# Side-chain changes in a nanobody against a bacterial DUF433 protein

A leucine on the last helix of the target, a bacterial DUF433 domain-containing protein, lay amid the largely helical surface covered by the starting nanobody. All structures and outcomes here were computed, with no assay behind any verdict.

Target sequence: MFDRITFDPKIMGGRACIRGMRITVSLVVSLVANGMSVQEILAAYPYLEAEDIKASLQYQLSTSML

Starting nanobody: QVQLVESGGGLVQAGDSLRLSCAASGLSSNFNIMGWFRQAPGREREFVASITRSGGIIYGTDSVKGRFAISRDNAKNTMYLQMNSLKPEDTAVYYCAAVGQNPSGSLENYWGQGTQVTVSS

Co-folded model of the target and the binder:
Amino acid sequence: MFDRITFDPKIMGGRACIRGMRITVSLVVSLVANGMSVQEILAAYPYLEAEDIKASLQYQLSTSML
Amino acid sequence: QVQLVESGGGLVQAGDSLRLSCAASGLSSNFNIMGWFRQAPGREREFVASITRSGGIIYGTDSVKGRFAISRDNAKNTMYLQMNSLKPEDTAVYYCAAVGQNPSGSLENYWGQGTQVTVSS
Repeated sequence: MFDRITFDPKIMGGRACIRGMRITVSLVVSLVANGMSVQEILAAYPYLEAEDIKASLQYQLSTSML
Repeated sequence: QVQLVESGGGLVQAGDSLRLSCAASGLSSNFNIMGWFRQAPGREREFVASITRSGGIIYGTDSVKGRFAISRDNAKNTMYLQMNSLKPEDTAVYYCAAVGQNPSGSLENYWGQGTQVTVSS
């Protein structure tokens, strides 16, 4: 299961977010997809942790299988 | 279109090594994010490892990190998973995966068909 991924209708319309923050999984994955390193992401978003980036990638890829 | 093709799976004994390959082809197949997932029968799909074009690596568990090594050859548009010290618990279908972003900004996931790895005791 994805412990760091939250779904709250009051936050971003219920989109998948990181640990109840107004930071979506799709934002994090898009940063990686466009070439940002883990270090660059953590510098730009200081409330994120390396495990949040891992969880975001796992979630994104898992939601489209089957 | 985009295709991801895995190879290198097979039946081996505990302690053996295998190297999986995933070749990406097609228009817009130069993905920055590529990775491996695995799924054993009756279990949820498990993240194994991912790698970016610049070589940034994430492993799913410490057990995998100590035994598996992900790599990629950007010139061949191919990703690899070197699996050492294989255990029966590693038995699964291994899937190559990639994430792309289309011109509209939407993320798209791509999956290979999977390659079976079976580790007997």

That leucine, the target's Leu61, met the binder's framework Phe37 and CDR3 Val99. CDR1 rested against the target's Val32 and Ala33, and CDR2 against its Lys54 and Leu57.

Numbering is sequential along each chain rather than by an antibody scheme, and residues belong to the binder unless assigned to the target. Each trial was built on and compared with the best design so far, called the parent.

## Glutamine in place of Tyr59

The Gln59 variant was predicted to bind about as well as the parent, which was retained. Both side chains at this CDR2 position only grazed the target's Lys54, so the ring probably had little to lose.

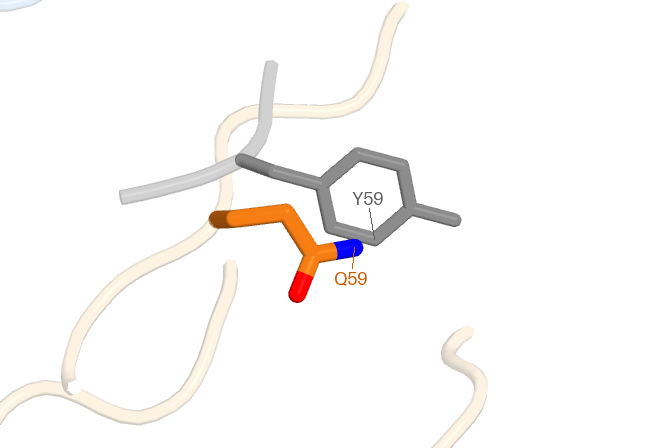
Glutamine in place of Tyr59, with the old side chain gray and the new one orange; target residues, blue in these close-ups, are too distant to appear here. These views use one predicted model apiece and draw its polar contacts as dashes; the text follows the consensus of the predictions, so the two can differ.

## Aspartate in place of Asn32, glycine in place of Ile58

Asp32 with Gly58 was predicted to destabilize binding and was dropped. In CDR1, Asn32 had hydrogen-bonded to the backbone of the target's Val32; in CDR2, Ile58 had packed against its Lys54 and Leu57. The variant had no reliable pose. An added charge or a missing hydrophobic side chain could each have been responsible.

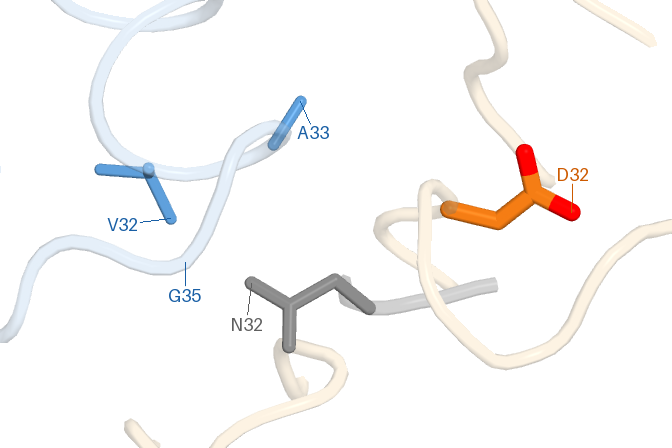
Aspartate in place of Asn32, beside the target's Val32, Ala33 and Gly35.

## Glutamine in place of Asn32, methionine in place of Leu107

With Gln32 and Met107, the binder was expected to bind worse, and the parent stayed. Leu107 in CDR3 had covered the target's Ser26, Val29, Ser30 and Gln60. Both replacements kept their chemical class but added reach and flexibility. Without a confident placement, neither could be singled out.

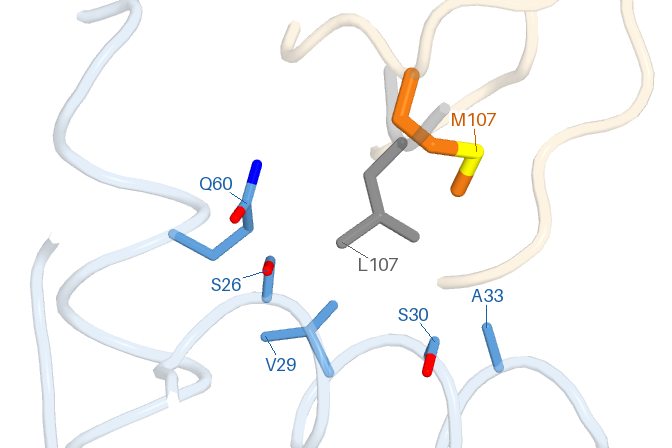
Methionine in place of Leu107, near the target's Ser26, Val29, Ser30 and Gln60.

## Methionine in place of Ile33, isoleucine in place of Leu107

Carrying Met33 and Ile107, the binder was modelled as weaker than the parent and discarded. Ile33 in CDR1 had nestled against the target's Val32, Ala33 and Leu57. No dependable pose emerged although both positions stayed hydrophobic, suggesting that shape mattered at one or both.

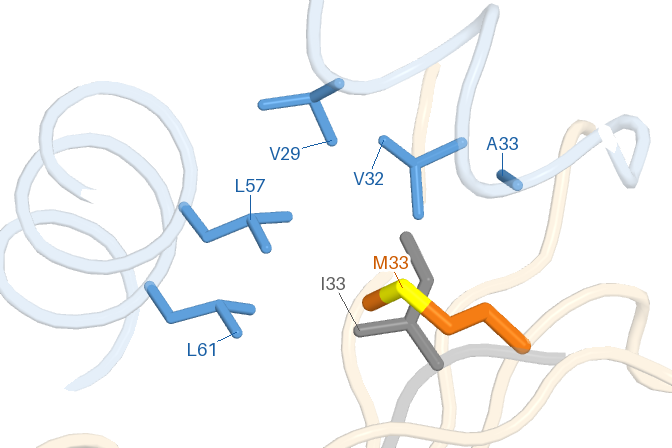
Methionine in place of Ile33, near the target's Val32, Ala33 and Leu57.

## Proline in place of Ile33

The Pro33 variant matched the parent in predicted binding and was not adopted. Proline left the target's Val32 and Ala33, kept its Leu57 and reached its Leu61. Asn32 and Thr52 took up packing on the target's Val32, while Gln101 lost its hydrogen bonds. The gains and losses apparently balanced.

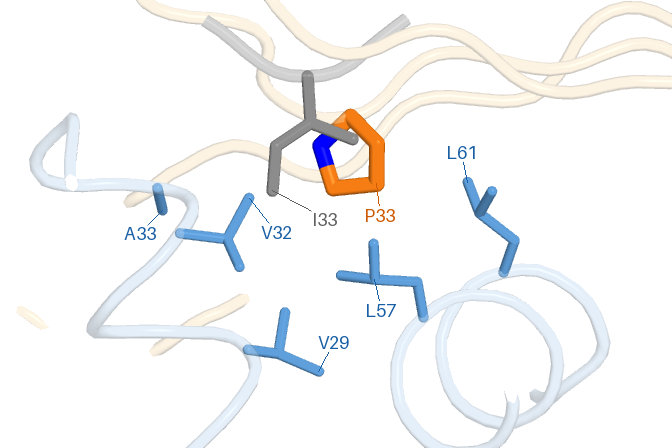
Proline in place of Ile33, with the target's Val32, Ala33, Leu57 and Leu61.

## Phenylalanine in place of Ile33, methionine in place of Ala97

Phe33 with Met97 was computed to be unfavorable for binding and was set aside. Ala97, at the base of CDR3, had only brushed the target's Leu61. Both changes added bulk, so crowding was possible, but the model gave no trustworthy pose to show it.

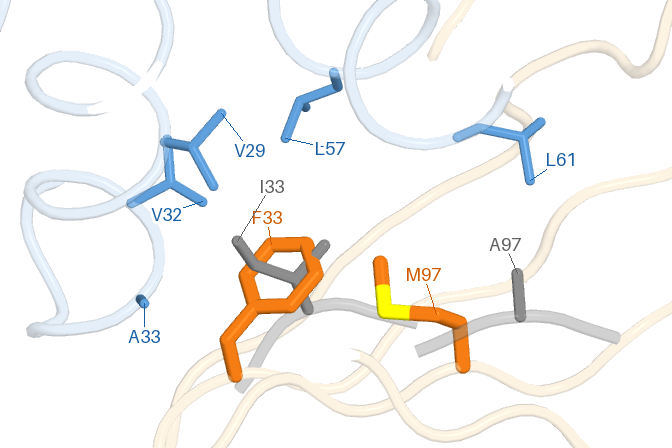
Phenylalanine in place of Ile33 and methionine in place of Ala97, near the target's Val32, Leu57 and Leu61.

## Serine in place of Gln101, histidine in place of Leu107

With Ser101 and His107, the binder was expected to bind much the same, so the parent stood. Shortening CDR3 residue 101 removed its hydrogen bonds to the target's Ser30 and Asn34. Histidine preserved the leucine's packing and added hydrogen bonds to the target's Ser26 and Ser30, which may have compensated.

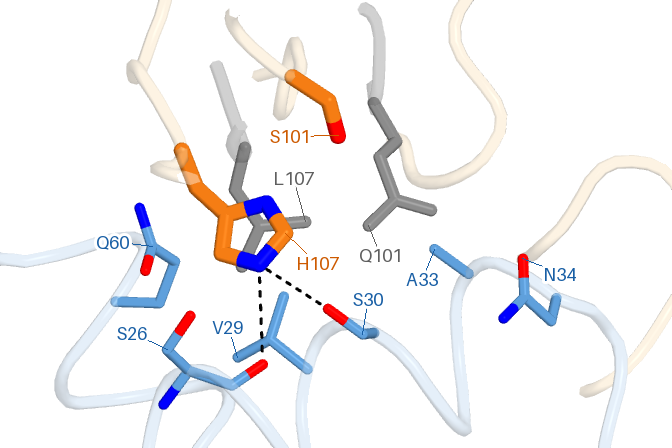
Serine in place of Gln101 and histidine in place of Leu107, by the target's Ser26, Ser30 and Asn34.

## Histidine in place of Ile58, isoleucine in place of Leu107

The binder bearing His58 and Ile107 was predicted to bind more weakly and was not kept. It could not be placed with confidence. Histidine brought polarity to a packing position, but Ile107 had now appeared in two weaker variants, so its branching near the backbone was also suspect.

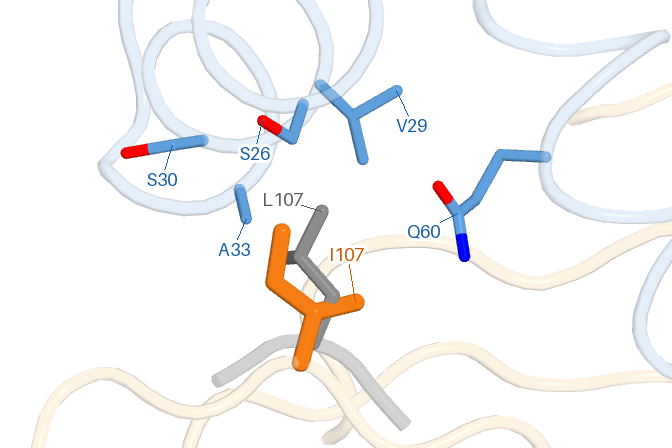
Isoleucine in place of Leu107, near the target's Ser26, Val29, Ser30 and Gln60.

## Tyrosine in place of Asn109

The Tyr109 variant and the parent were about level in predicted binding, and the parent remained. Asn109 in CDR3 had hydrogen-bonded to the target's Gln60, including its backbone, and Ser64. Tyrosine kept a bond to the Gln60 side chain and extended its packing to the target's Leu61, seemingly trading polar contact for nonpolar.

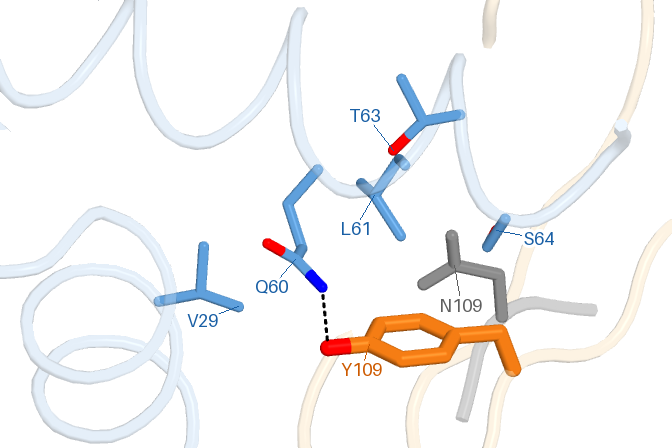
Tyrosine in place of Asn109, beside the target's Gln60, Leu61 and Ser64.

## Phenylalanine in place of Gly35

Phe35 was predicted to stabilize binding greatly, and this variant became the parent. Glycine at the end of CDR1 had made no lasting contact, whereas the ring packed against the target's Leu57 and Leu61. These leucines lie a helical turn apart, and the ring probably filled empty space over them. The gain came despite Gln101 losing its hydrogen bond to the target's Ser30.

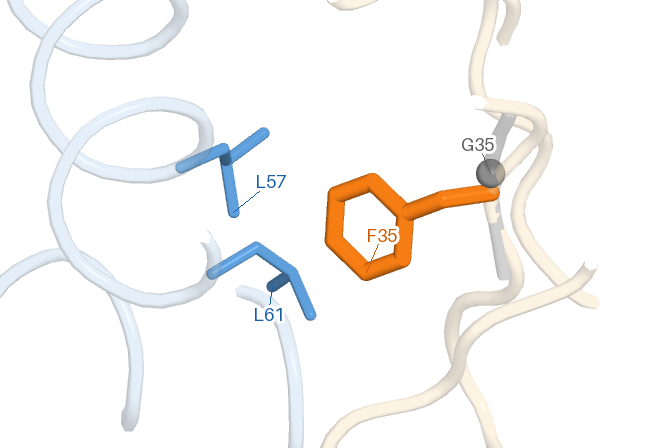
Phenylalanine in place of Gly35, with the target's Leu57 and Leu61.

## Alanine in place of Ile58, lysine in place of Ala97

With Ala58 and Lys97, the binder was expected to bind far worse and was dropped. In the new parent, Ile58 lay against the target's Val38 and Lys54, and Ala97 against its Leu61. No credible pose was found. Trimming the isoleucine could have cost packing, while lysine could have forced a charge against the leucine.

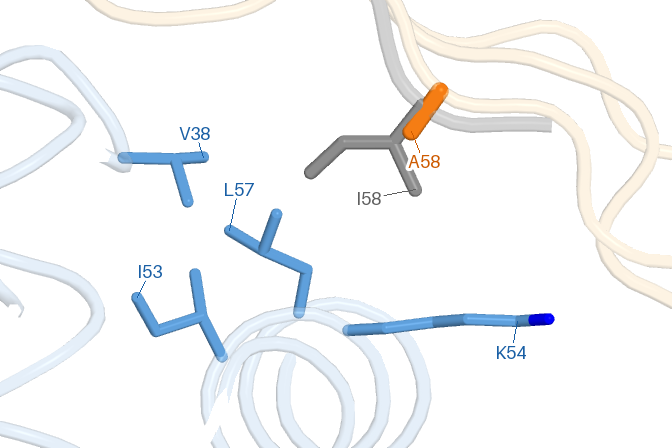
Alanine in place of Ile58, laid onto the parent's pose near the target's Val38, Lys54 and Leu57.

## Glutamine in place of Thr52, leucine in place of Gln101

Given Gln52 and Leu101, the binder was modelled as stronger and became the parent. Thr52 in CDR2 had hardly reached the target's Val32; the longer glutamine hydrogen-bonded to the backbone of its loop residue Met36. Leu101 packed against the target's Asn34 instead of hydrogen-bonding to it, and Asn109 gained a bond to its Thr63. Either change could have supplied the benefit.

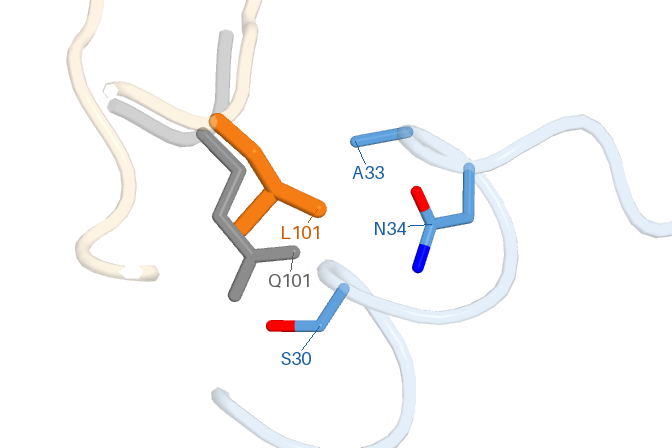
Leucine in place of Gln101, near the target's Ser30, Ala33 and Asn34.

## Aspartate in place of Val99, serine in place of Asn109

The variant with Asp99 and Ser109 fell far below the parent in predicted binding and was discarded. Val99 had packed on the target's Val29 and Gln60, and Asn109 had bonded to its Gln60, Thr63 and Ser64. The pose was uncertain, but burying a carboxylate and shortening a well-connected polar side chain were both plausible costs.

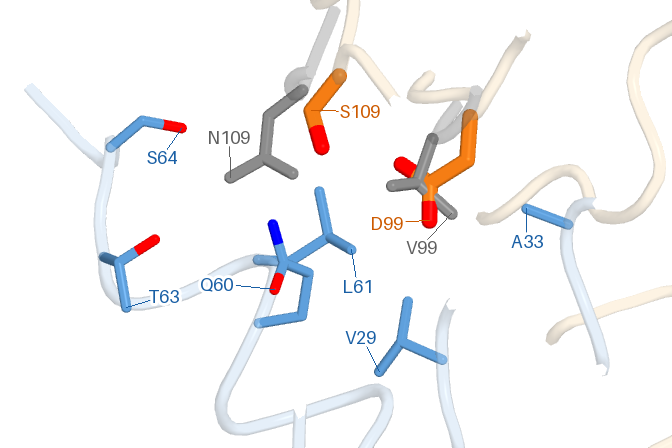
Aspartate in place of Val99 and serine in place of Asn109, laid onto the parent's pose by the target's Val29, Gln60 and Ser64.

## Serine in place of Phe35, alanine in place of Val99

Ser35 with Ala99 was computed to destabilize binding severely and was not kept. Both smaller side chains merely skimmed the target's Leu61, giving up the ring's hold on its leucines and the valine's on its Val29 and Gln60. Neighboring contacts shifted, but the center was probably left underfilled.

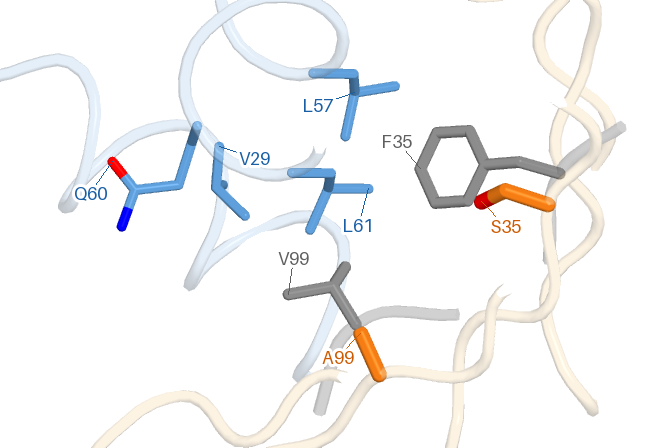
Serine in place of Phe35 and alanine in place of Val99, with the target's Val29, Leu57, Gln60 and Leu61.

## Proline in place of Ile33, leucine in place of Val99

With Pro33 and Leu99, the binder was expected to bind much worse, and the parent stayed. Proline kept the target's Val32 but lost its Leu57, while leucine exchanged its Val29 for Leu61. Tyr59 also lost a backbone hydrogen bond to the target's Lys54. Proline's earlier neutrality cast suspicion on Leu99, but that result predated Phe35 and might not have carried over.

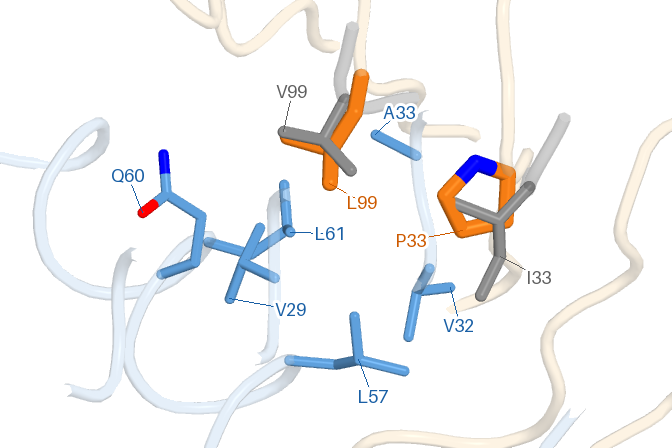
Proline in place of Ile33 and leucine in place of Val99, near the target's Val29, Val32, Leu57 and Leu61.

## Threonine in place of Phe35, tyrosine in place of Leu107

The binder carrying Thr35 and Tyr107 was predicted to bind far more weakly and was set aside. Threonine reached the target's Leu61 but not its Leu57. Tyrosine left the target's Ser26, Val29 and Gln60, lying against its Ser30 and Ala33 and hydrogen-bonding to its Asn34. That bond apparently could not offset the lost packing.

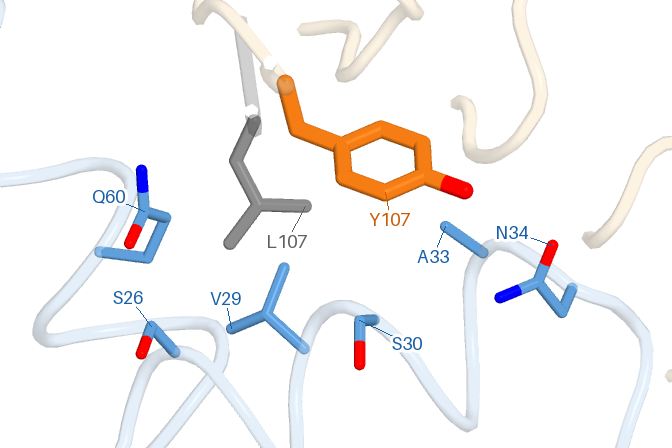
Tyrosine in place of Leu107, with the target's Ser26, Val29, Ala33 and Asn34.

## Serine in place of Asn30, serine in place of Phe31

The double-serine variant outdid the parent in predicted binding and replaced it. Neither original CDR1 residue had touched the target consistently. Ser30 still did not, but Ser31 hydrogen-bonded to the target's Asn34. Asn32 traded side-chain contacts for a backbone-to-backbone bond with the target's Ala33, and Gln52 gained a bond to its Val32 backbone. The loop may have settled better, though neither serine was tested alone.

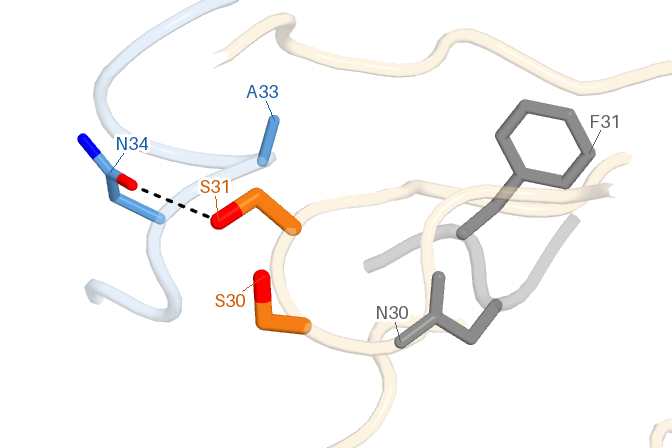
Serine in place of both Asn30 and Phe31, with the old binder laid onto the new pose beside the target's Ala33 and Asn34.

## Asparagine in place of Leu101, isoleucine in place of Asn109

Asn101 with Ile109 was predicted to be strongly destabilizing for binding and was dropped. Residue 101 lost its packing on the target's Ser30. Isoleucine, whose side chain cannot hydrogen-bond, gave up the target's Gln60, Thr63 and Ser64 and kept only its Leu61. Unlike the tolerated tyrosine, it offered that polar patch no partner, which may explain part of the loss.

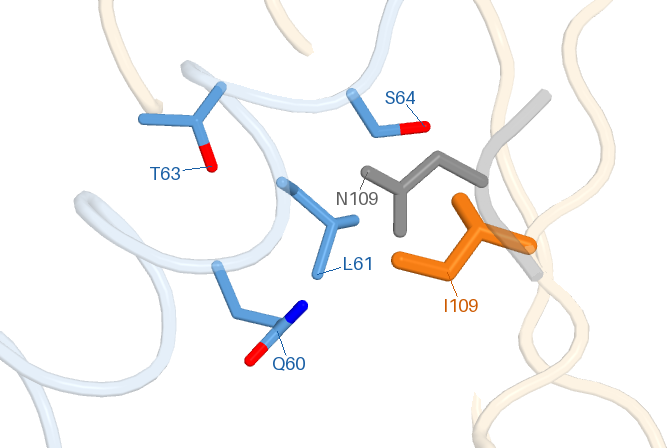
Isoleucine in place of Asn109, beside the target's Gln60, Leu61, Thr63 and Ser64.

## Tyrosine in place of Phe35, methionine in place of Leu107

With Tyr35 and Met107, the binder was expected to bind worse, and the parent was retained. Tyrosine still covered the target's Leu57 and Leu61 and added a hydrogen bond to the Leu57 backbone. Methionine touched the same target residues as leucine: Ser26, Val29 and Gln60. The contacts did not explain the decline.

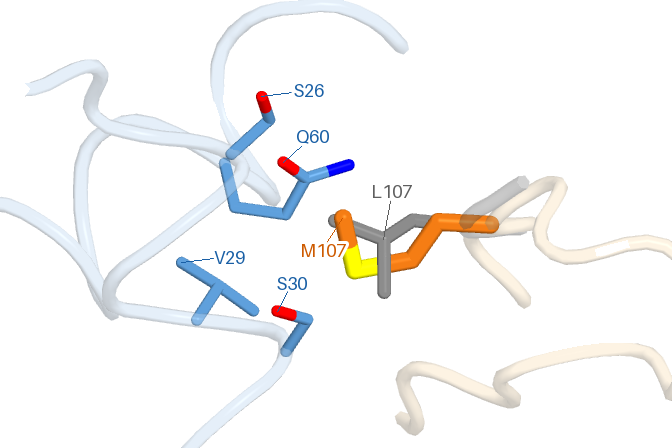
Methionine in place of Leu107, with the target's Ser26, Val29, Ser30 and Gln60.

## The final design and what the target wants

The best design carried Ser30, Ser31, Phe35, Gln52 and Leu101. It was predicted to bind far better than the starting nanobody, with a confidently modelled interface.

Final nanobody: QVQLVESGGGLVQAGDSLRLSCAASGLSSSSNIMFWFRQAPGREREFVASIQRSGGIIYGTDSVKGRFAISRDNAKNTMYLQMNSLKPEDTAVYYCAAVGLNPSGSLENYWGQGTQVTVSS

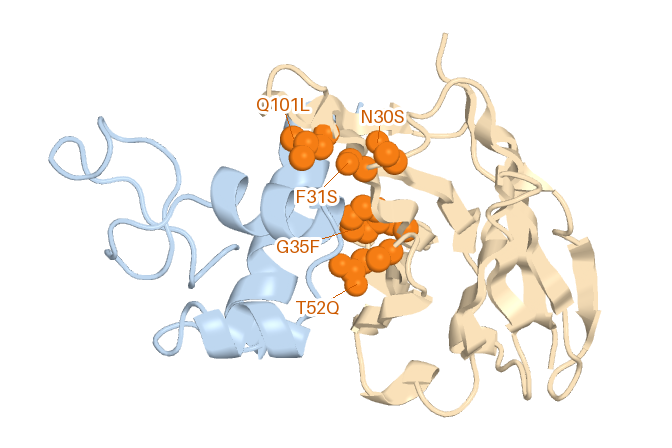
The final complex, with the target pale blue, the binder pale orange and side chains that differ from the start as orange spheres.

Above all, the predictions favored hydrophobic cover for the target's Leu57 and Leu61. Phenylalanine at binder position 35 gave the only gain traced to a single change, with Phe37, Ala97, Val99 and Trp111 also gathered around the target's Leu61. Medium-sized aliphatic side chains suited the flanks: Ile33 on the target's Val32 and Ala33, Ile58 on its Val38 and Lys54, Leu101 on its Ser30, and Leu107 on its Ser26, Val29 and Gln60.

At the rim, the predictions favored neutral hydrogen-bonding groups: Asn109 for the target's Gln60, Thr63 and Ser64, Gln52 for its Val32 and Met36 backbone, and Ser31 for its Asn34.

The predictions disfavored variants with small residues at binder position 35 or 58, charges at 32, 97 or 99, added bulk at 97, isoleucine or methionine at 107, or serine or isoleucine at 109. These warnings came from paired changes and remained tentative for any one residue. Extra hydrogen bonds alone did not reliably improve predicted binding, particularly when packing was given up.